Designing a minibinder against a YraN family protein

The target is a YraN family protein from Lachnoclostridium edouardi.

Target sequence: MTRESGQKAVTTRQKGVIYEAKAAEFLESQGCVIRERNFRCPLGEIDLIIEEGSEIVFVEVKYRKNLEKGWPEEAVGPKKQARIRNAAAWYLRGCPVNTLCRFDVISILNTQIKWIKNAF

Starting binder: SISEIFELLRKLEEGSGDIKELLRKVKDELRKLARGDEEVDFLLEEIDEIVEKIRSRNASEKERREFVRIIVRTIKFFVRLQARKSSQ

Backbone model:
Amino acid sequence: MTRESGQKAVTTRQKGVIYEAKAAEFLESQGCVIRERNFRCPLGEIDLIIEEGSEIVFVEVKYRKNLEKGWPEEAVGPKKQARIRNAAAWYLRGCPVNTLCRFDVISILNTQIKWIKNAF
Amino acid sequence: SISEIFELLRKLEEGSGDIKELLRKVKDELRKLARGDEEVDFLLEEIDEIVEKIRSRNASEKERREFVRIIVRTIKFFVRLQARKSSQ
């Protein structure tokens, strides 16, 4: 009996939720702790906020079926990067100024997961 | 220069001086740092949007200082990225 994760009419939003969940599971398997999912604030949105060791990591999840549209870094263009940085700064407003943080991308190509640290 | 940007950011964080004037100087230094890089244009647009939110909301002193800290952190993230690009 097959798992009922694949409904016939999966929308773009439902795909995003599925791949964000896969990224979260992967990161947990790597020893990370999930702090937030789908964080939203007046300045933007962040797919996942996690801890790896002593760092807070802001993660953008990008799904691609194939390589037609290039690499994950190219998919997160300058305007998107700026919005993610602003949202991260909003998130950190209550944290010490010396809080260690970085910005990563989880690239999911079909079924393969690639973790790009310090992507931007 | 990067050192001049950080000095201006320090003044912004301390609340010393005219916020508008300090932001103008920071923007000028950012344009020099990332000359010809369209990423600086997007950063400056985002800063302007934050400033407009302060003004349109009649932000309290506490809110104004929070937004200033957000702007400072955003700029620090950008400068860190530019430094990584230069070392590569």
């Amino acid at each position: 009996m097959t798992r009922e994760s694949g409904q016939k009419a999966v929308t773009t939003r439902q795909k995003g939720v599925i791949y964000e969940a896969k990224a979260a599971e992967f990161l947990e398997s790597q020893g990370c702790v999930i702090r937030e999912r789908n964080f939203r604030c007046p300045l933007g949105e962040i797919d996942l906020i996690i801890e790896e060791g002593s760092e807070i990591v802001f993660v953008e999840v990008k799904y691609r079926k194939n390589l037609e549209k290039g690499w994950p870094e190219e998919a997160v263009g300058p305007k998107k990067q700026a919005r993610i940085r602003n949202a991260a700064a909003w998130y950190l407003r209550g944290c010490p100024v010396n809080t260690l943080c970085r910005f990563d991308v989880i690239s999911i190509l079909n079924t393969q997961i690639k973790w790009i640290k310090n992507a931007f | 220069s990067i050192s001049e940007i950080f000095e201006l950011l320090r003044k912004l964080e301390e609340g010393s001086g005219d916020i508008k004037e300090l932001l103008r100087k920071v923007k000028d230094e950012l344009r020099k740092l990332a000359r010809g890089d369209e990423e600086v244009d997007f950063l400056l647009e985002e800063i302007d949007e934050i400033v407009e939110k302060i003004r349109s909301r009649n932000a309290s002193e506490k809110e104004r200082r929070e937004f200033v800290r957000i702007i400072v952190r955003t700029i620090k993230f950008f400068v860190r990225l530019q430094a990584r690009k230069s070392s590569q």

Every structure and binding effect described here is a computed prediction, not a measurement.

1. Lys53→Ser changes a residue in the binder's third helix that rests against target Leu43. The predicted effect on binding is negative. The variant has no reliable placement on the target, perhaps because serine is too short to cover that leucine. The starting design remains the parent.

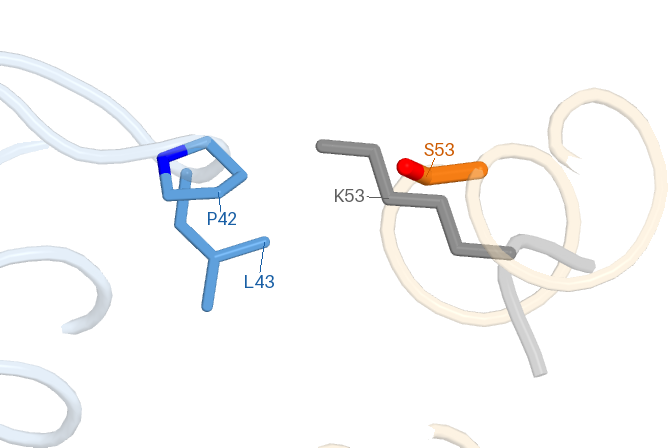
Lys53→Ser beside target Pro42 and Leu43, with the old side chain gray, the new one orange and target residues blue. In every panel, a dashed line is a polar contact in that particular model; the text goes by what most predictions agree on, which may be fewer bonds.

2. Ile70→Leu alters a fourth-helix residue that lies against target Ala89 and Trp90. If the binder takes on this substitution, its engagement will likely be impaired. No dependable pose emerges. The two side chains are equally large, so the position of the branch may matter here.

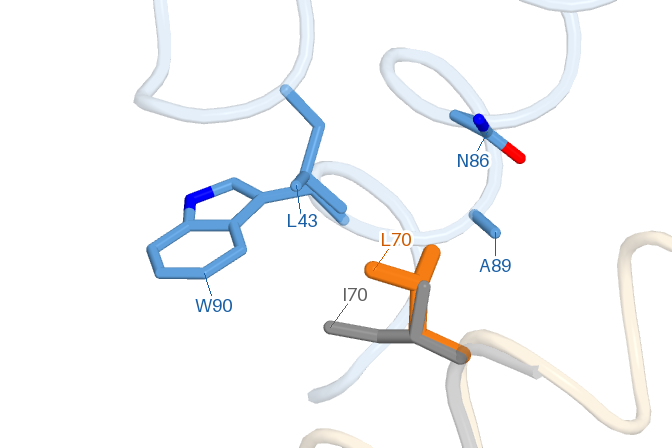
Ile70→Leu, overlaid on the parent's pose, near target Ala89 and Trp90.

3. Glu45→Gln removes a charge from a third-helix position with no stable target contact. Here, predicted binding is essentially unaffected. Glutamine finds no partner either, and the parent stays.

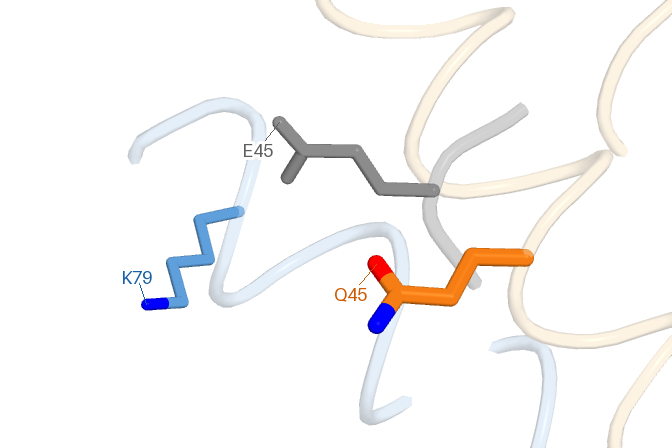
Glu45→Gln near target Lys79.

4. Lys53→Met returns to the lysine resting on target Leu43. Given this substitution, predicted binding rises. Methionine touches both Pro42 and Leu43 in the target loop, although binder Arg73 loses its hydrogen bond to the backbone of target Leu92. A long, uncharged side chain probably suits this nonpolar patch. The variant becomes the parent.

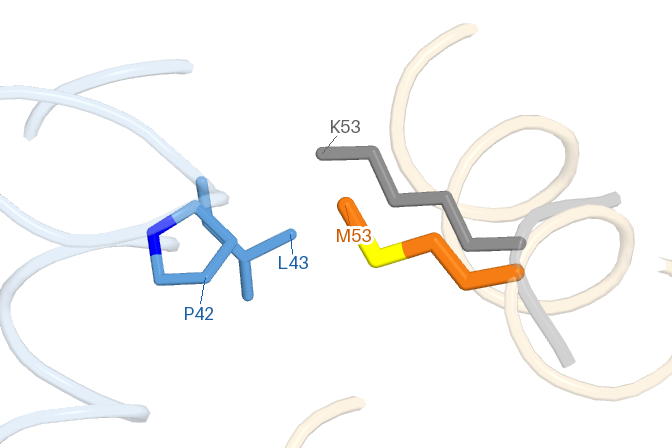
Lys53→Met beside target Pro42 and Leu43.

5. Leu81→Tyr replaces a fourth-helix residue that meets the target's terminal Phe120. Against the target, the variant is predicted to perform far better than the parent. Tyrosine keeps the same partner, and its broad aromatic ring plausibly fits the phenylalanine more fully. Tyr81 is carried forward.

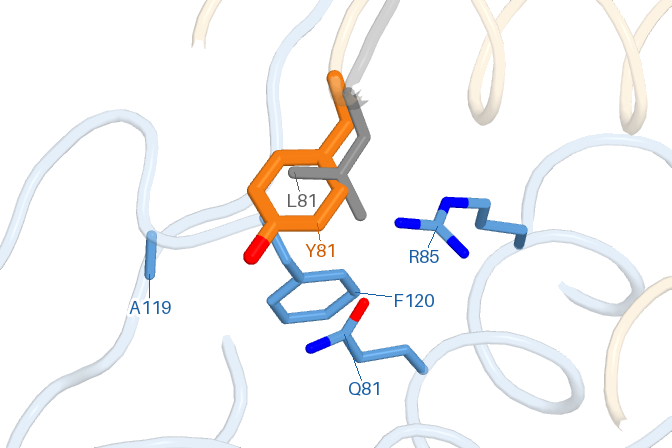
Leu81→Tyr with target Arg85 and Phe120.

6. Glu66→Gly removes a fourth-helix side chain that forms a salt bridge with target Arg93. Basically, this moves predicted binding neither up nor down. The bridge disappears, while binder Arg73 gains a hydrogen bond to the backbone of target Pro96. The charge pair seems dispensable, and the parent is unchanged.

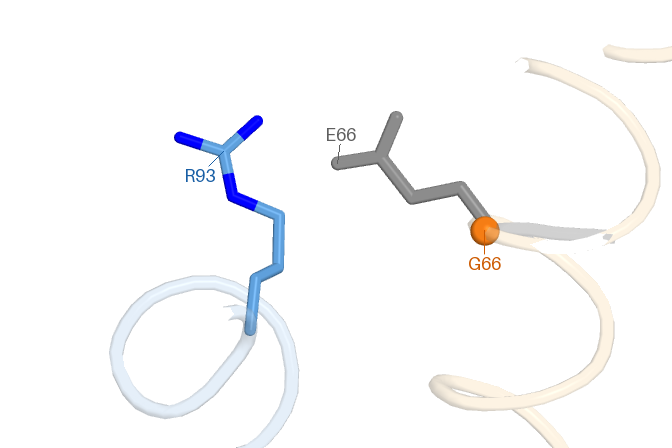
Glu66→Gly beside target Arg93.

7. Tyr81→Ser takes away the ring lying against target Phe120. The computed effect on binding is negative. Serine hydrogen-bonds to target Arg85, and binder Arg73 again reaches the backbone of target Pro96, but the Phe120 contact is gone. These polar gains apparently cannot replace it, and Tyr81 stays.

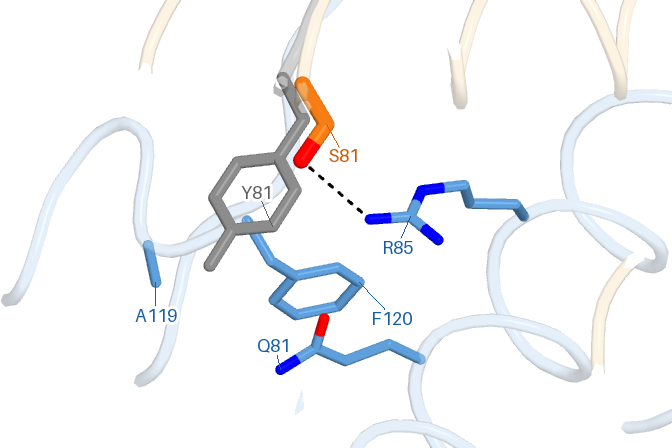
Tyr81→Ser with target Arg85 and Phe120.

8. Ile50→Val/Arg65→Lys changes a third-helix residue touching target Leu43 and a fourth-helix residue with no lasting contact. With this pair, the binder's engagement will likely be enhanced. Val50 still meets the leucine, and Lys65 remains unengaged. Binder Glu49 now also touches target Leu43, Met53 reaches target Trp90, and Arg73 bonds to the backbone of target Pro96. The helices may settle more closely, though neither substitution can be credited alone. Both enter the parent.

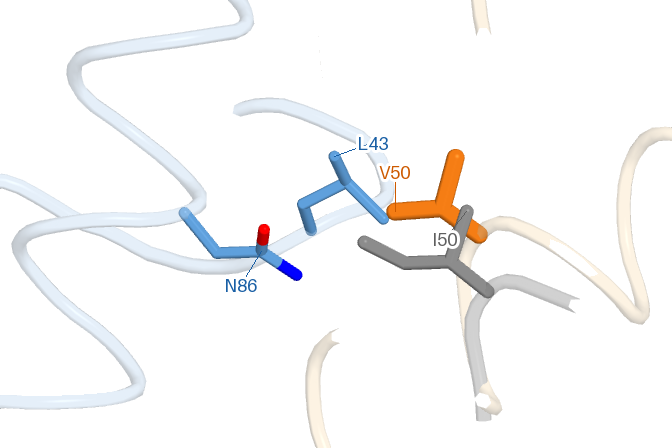
Ile50→Val near target Leu43 and Asn86.

9. Glu46→Ala/Arg80→Lys alters two polar contacts. In the third helix, Glu46 lies against target Ala82, Arg83 and Asn86, with a salt bridge to the arginine and hydrogen bonding to the asparagine. In the fourth, Arg80 bonds to the backbone of target Cys101. On this pair, the prediction is that binding is about unaffected. Ala46 retains only a backbone hydrogen bond with Asn86, Lys80 merely grazes Cys101, and binder Thr74 stops nestling against Asn86. The contacts do not explain why these losses cost so little. The parent stays.

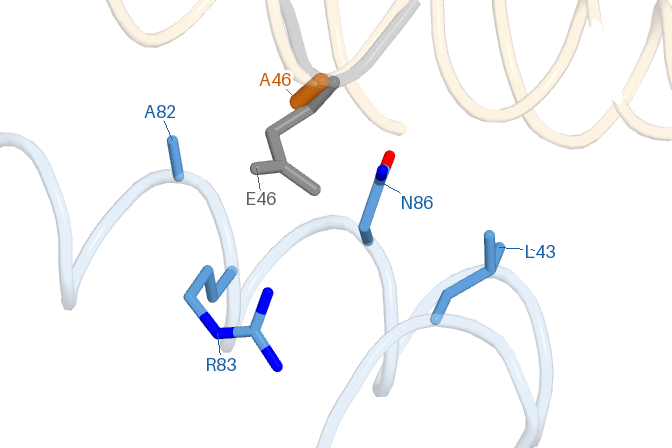
Glu46→Ala with target Ala82, Arg83 and Asn86.

10. Leu43→Tyr concerns the binder's own Leu43, a third-helix residue that only brushes target Ala82. Given this substitution, modelled binding drops sharply. Tyrosine presses against Ala82 and binder Glu66 pairs with target Arg93, but binder Glu46 loses its hold on target Asn86. The ring may be too bulky, nudging the helix out of place. Leucine is retained.

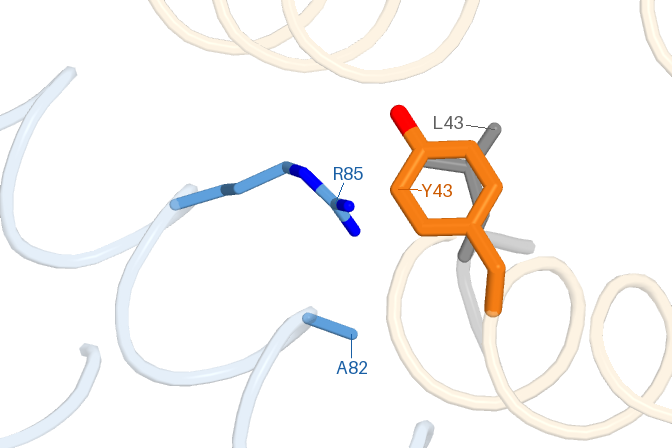
Binder Leu43→Tyr near target Ala82 and Arg85.

11. Glu66→Gln changes a residue that has no steady target contact in the current parent. The variant is predicted to perform far worse than that parent. The binder adopts a different pose, with glutamine touching target Leu92 and hydrogen-bonding to the backbones of Leu92 and Pro96. Since glycine is tolerated here in trial 6, lost charge alone is an unlikely cause; glutamine may instead favor a poorer placement.

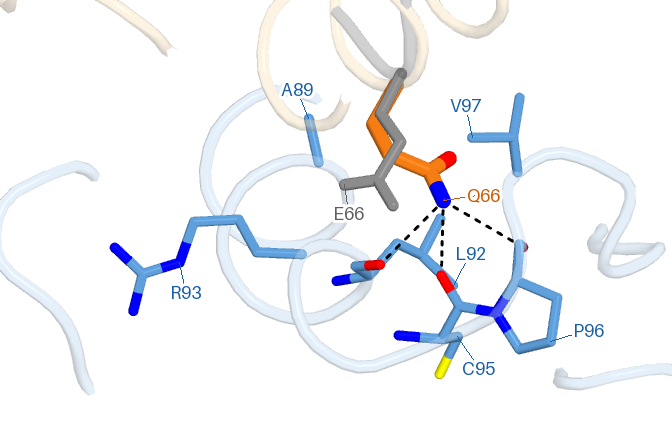
Glu66→Gln, with the parent overlaid on the new pose, near target Leu92, Arg93 and Pro96.

12. Glu38→Tyr/Phe42→Ile changes a glutamate that skims target Pro78 and a phenylalanine that covers target Pro78 and Lys79, both in the third helix. Basically, the pair pushes predicted binding downward. Tyr38 settles on Pro78, Ile42 keeps both partners, and binder Ile70 gains target Leu43. However, binder Glu46 loses side-chain contact with target Asn86, and Glu49 leaves target Leu43. The helix may shift, but which substitution is responsible is unclear. Neither is kept.

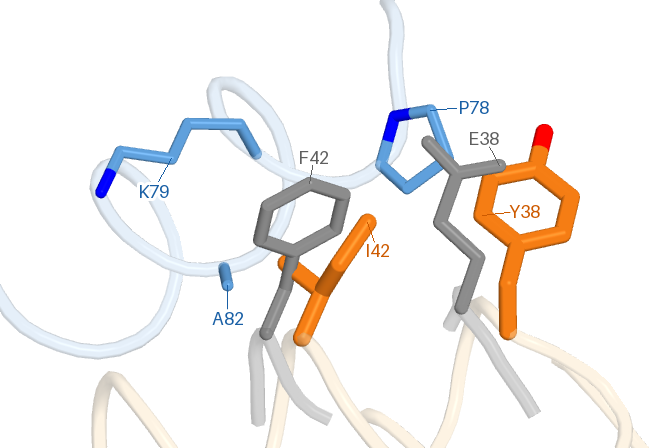
Glu38→Tyr/Phe42→Ile with target Pro78, Lys79 and Ala82.

13. Phe42→Ala strips away the ring covering target Pro78 and Lys79. The expected effect on binding is neutral. Alanine still touches Pro78 but no longer reaches Lys79, suggesting that the ring contributes little. The parent stays.

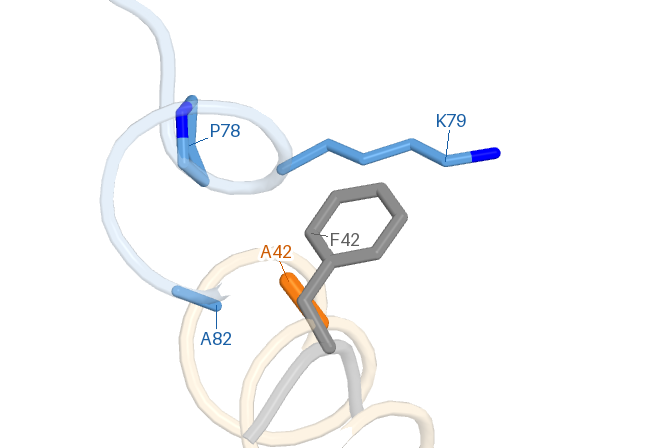
Phe42→Ala with target Pro78, Lys79 and Ala82.

14. Val50→Ala shortens a side chain that meets target Leu43. If the binder takes this on, its engagement will likely be severely impaired. Alanine makes no stable contact, and binder Glu46 loses target Ala82 and Arg83, while Glu66 picks up target Arg93. Isoleucine and valine both reach the leucine, so alanine probably leaves a gap. Val50 remains.

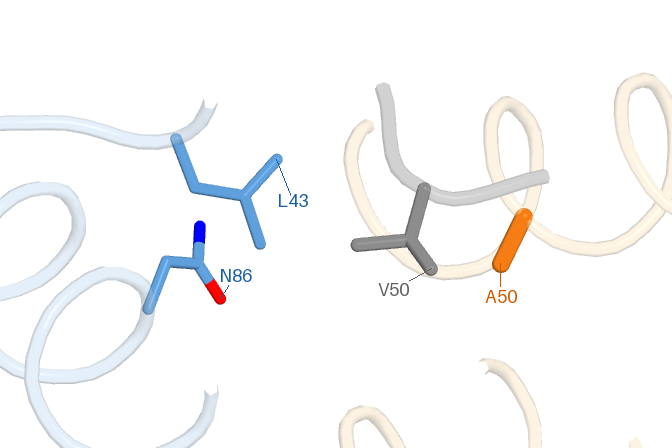
Val50→Ala near target Leu43 and Asn86.

15. Phe42→Ile/Phe77→Pro replaces the ring on target Pro78 and Lys79, along with a fourth-helix ring seated among target Arg85, Ala89, Leu92, Cys101 and Phe103. With these substitutions, predicted binding suffers greatly. No trustworthy pose is found. Proline is a plausible cause, since it removes a broad contact and disrupts helices, but Ile42 also appears in the weaker variant of trial 12, and neither is tested alone. The parent stays.

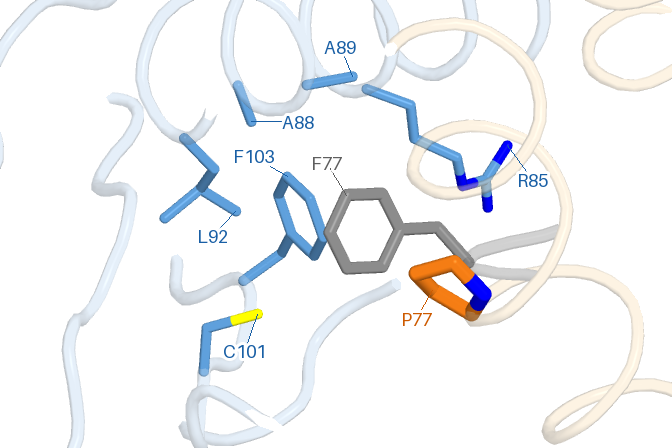
Phe77→Pro, overlaid on the parent's pose, among target Arg85, Ala89, Leu92, Cys101 and Phe103.

16. Glu46→Lys/Met53→Gly reverses the charge facing target Ala82, Arg83 and Asn86 and removes the side chain spanning target Pro42, Leu43 and Trp90. Given this pair, computed binding drops steeply. Lys46 hardly reaches Asn86, and Gly53 has no steady partner. Binder Phe42 moves from target Pro78 and Lys79 to Ala82, Glu49 leaves target Leu43, and binder Glu39 and Glu66 form salt bridges with target Arg85 and Arg93, respectively. Repulsion from Arg83 and lost nonpolar contact could both contribute. Neither substitution is kept.

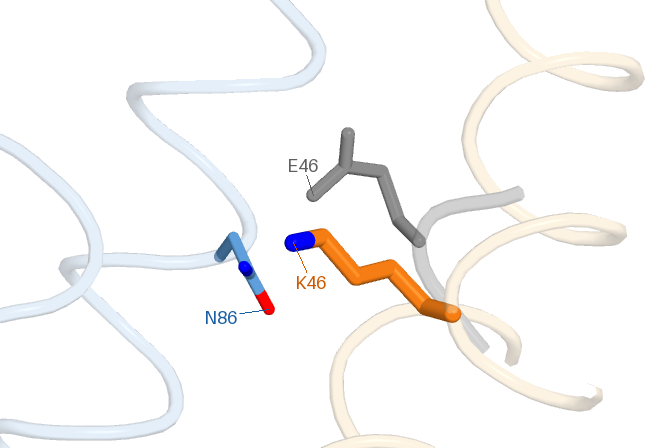
Glu46→Lys, with the parent overlaid on the new pose, near target Asn86.

The best design is the variant from trial 8, carrying Ile50→Val/Lys53→Met/Arg65→Lys/Leu81→Tyr. It is predicted to bind far better than the starting design, with a confidently modelled interface.

Final binder: SISEIFELLRKLEEGSGDIKELLRKVKDELRKLARGDEEVDFLLEEIDEVVEMIRSRNASEKERKEFVRIIVRTIKFFVRYQARKSSQ

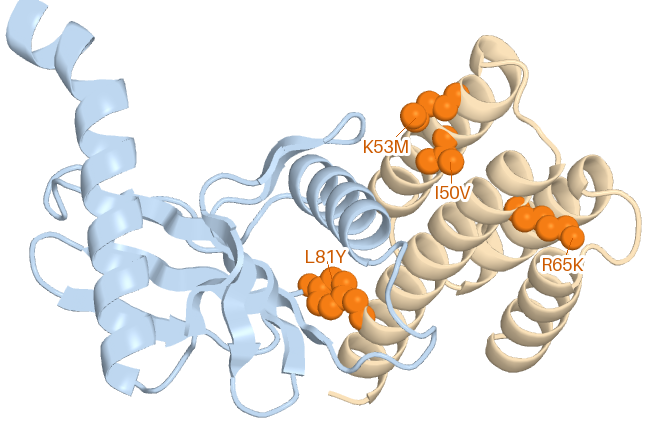
The final complex, with the target pale blue, the binder pale orange and side chains that differ from the start as orange spheres.

The predictions favor well-fitted, largely nonpolar contacts from the binder's third and fourth helices. Position 53 suits a long, uncharged side chain such as methionine against target Pro42, Leu43 and Trp90. Position 50 needs enough bulk to reach target Leu43, which valine supplies. Position 70 prefers isoleucine to leucine against target Ala89 and Trp90, and position 81 favors tyrosine against target Phe120. Phe77 occupies a broad patch between the target's helix and strands and looks worth preserving, although it is never changed alone.

Binder Arg73 and Arg84 hydrogen-bond to the target's backbone, but their importance is untested. Binder Glu45, Phe42 and the Glu46/Arg80 pair tolerate the conservative or smaller replacements of trials 3, 13 and 9. The predictions argue against very small residues at binder positions 50, 53 and 81, tyrosine at 43 and glutamine at 66, and less certainly against lysine at 46 and proline at 77.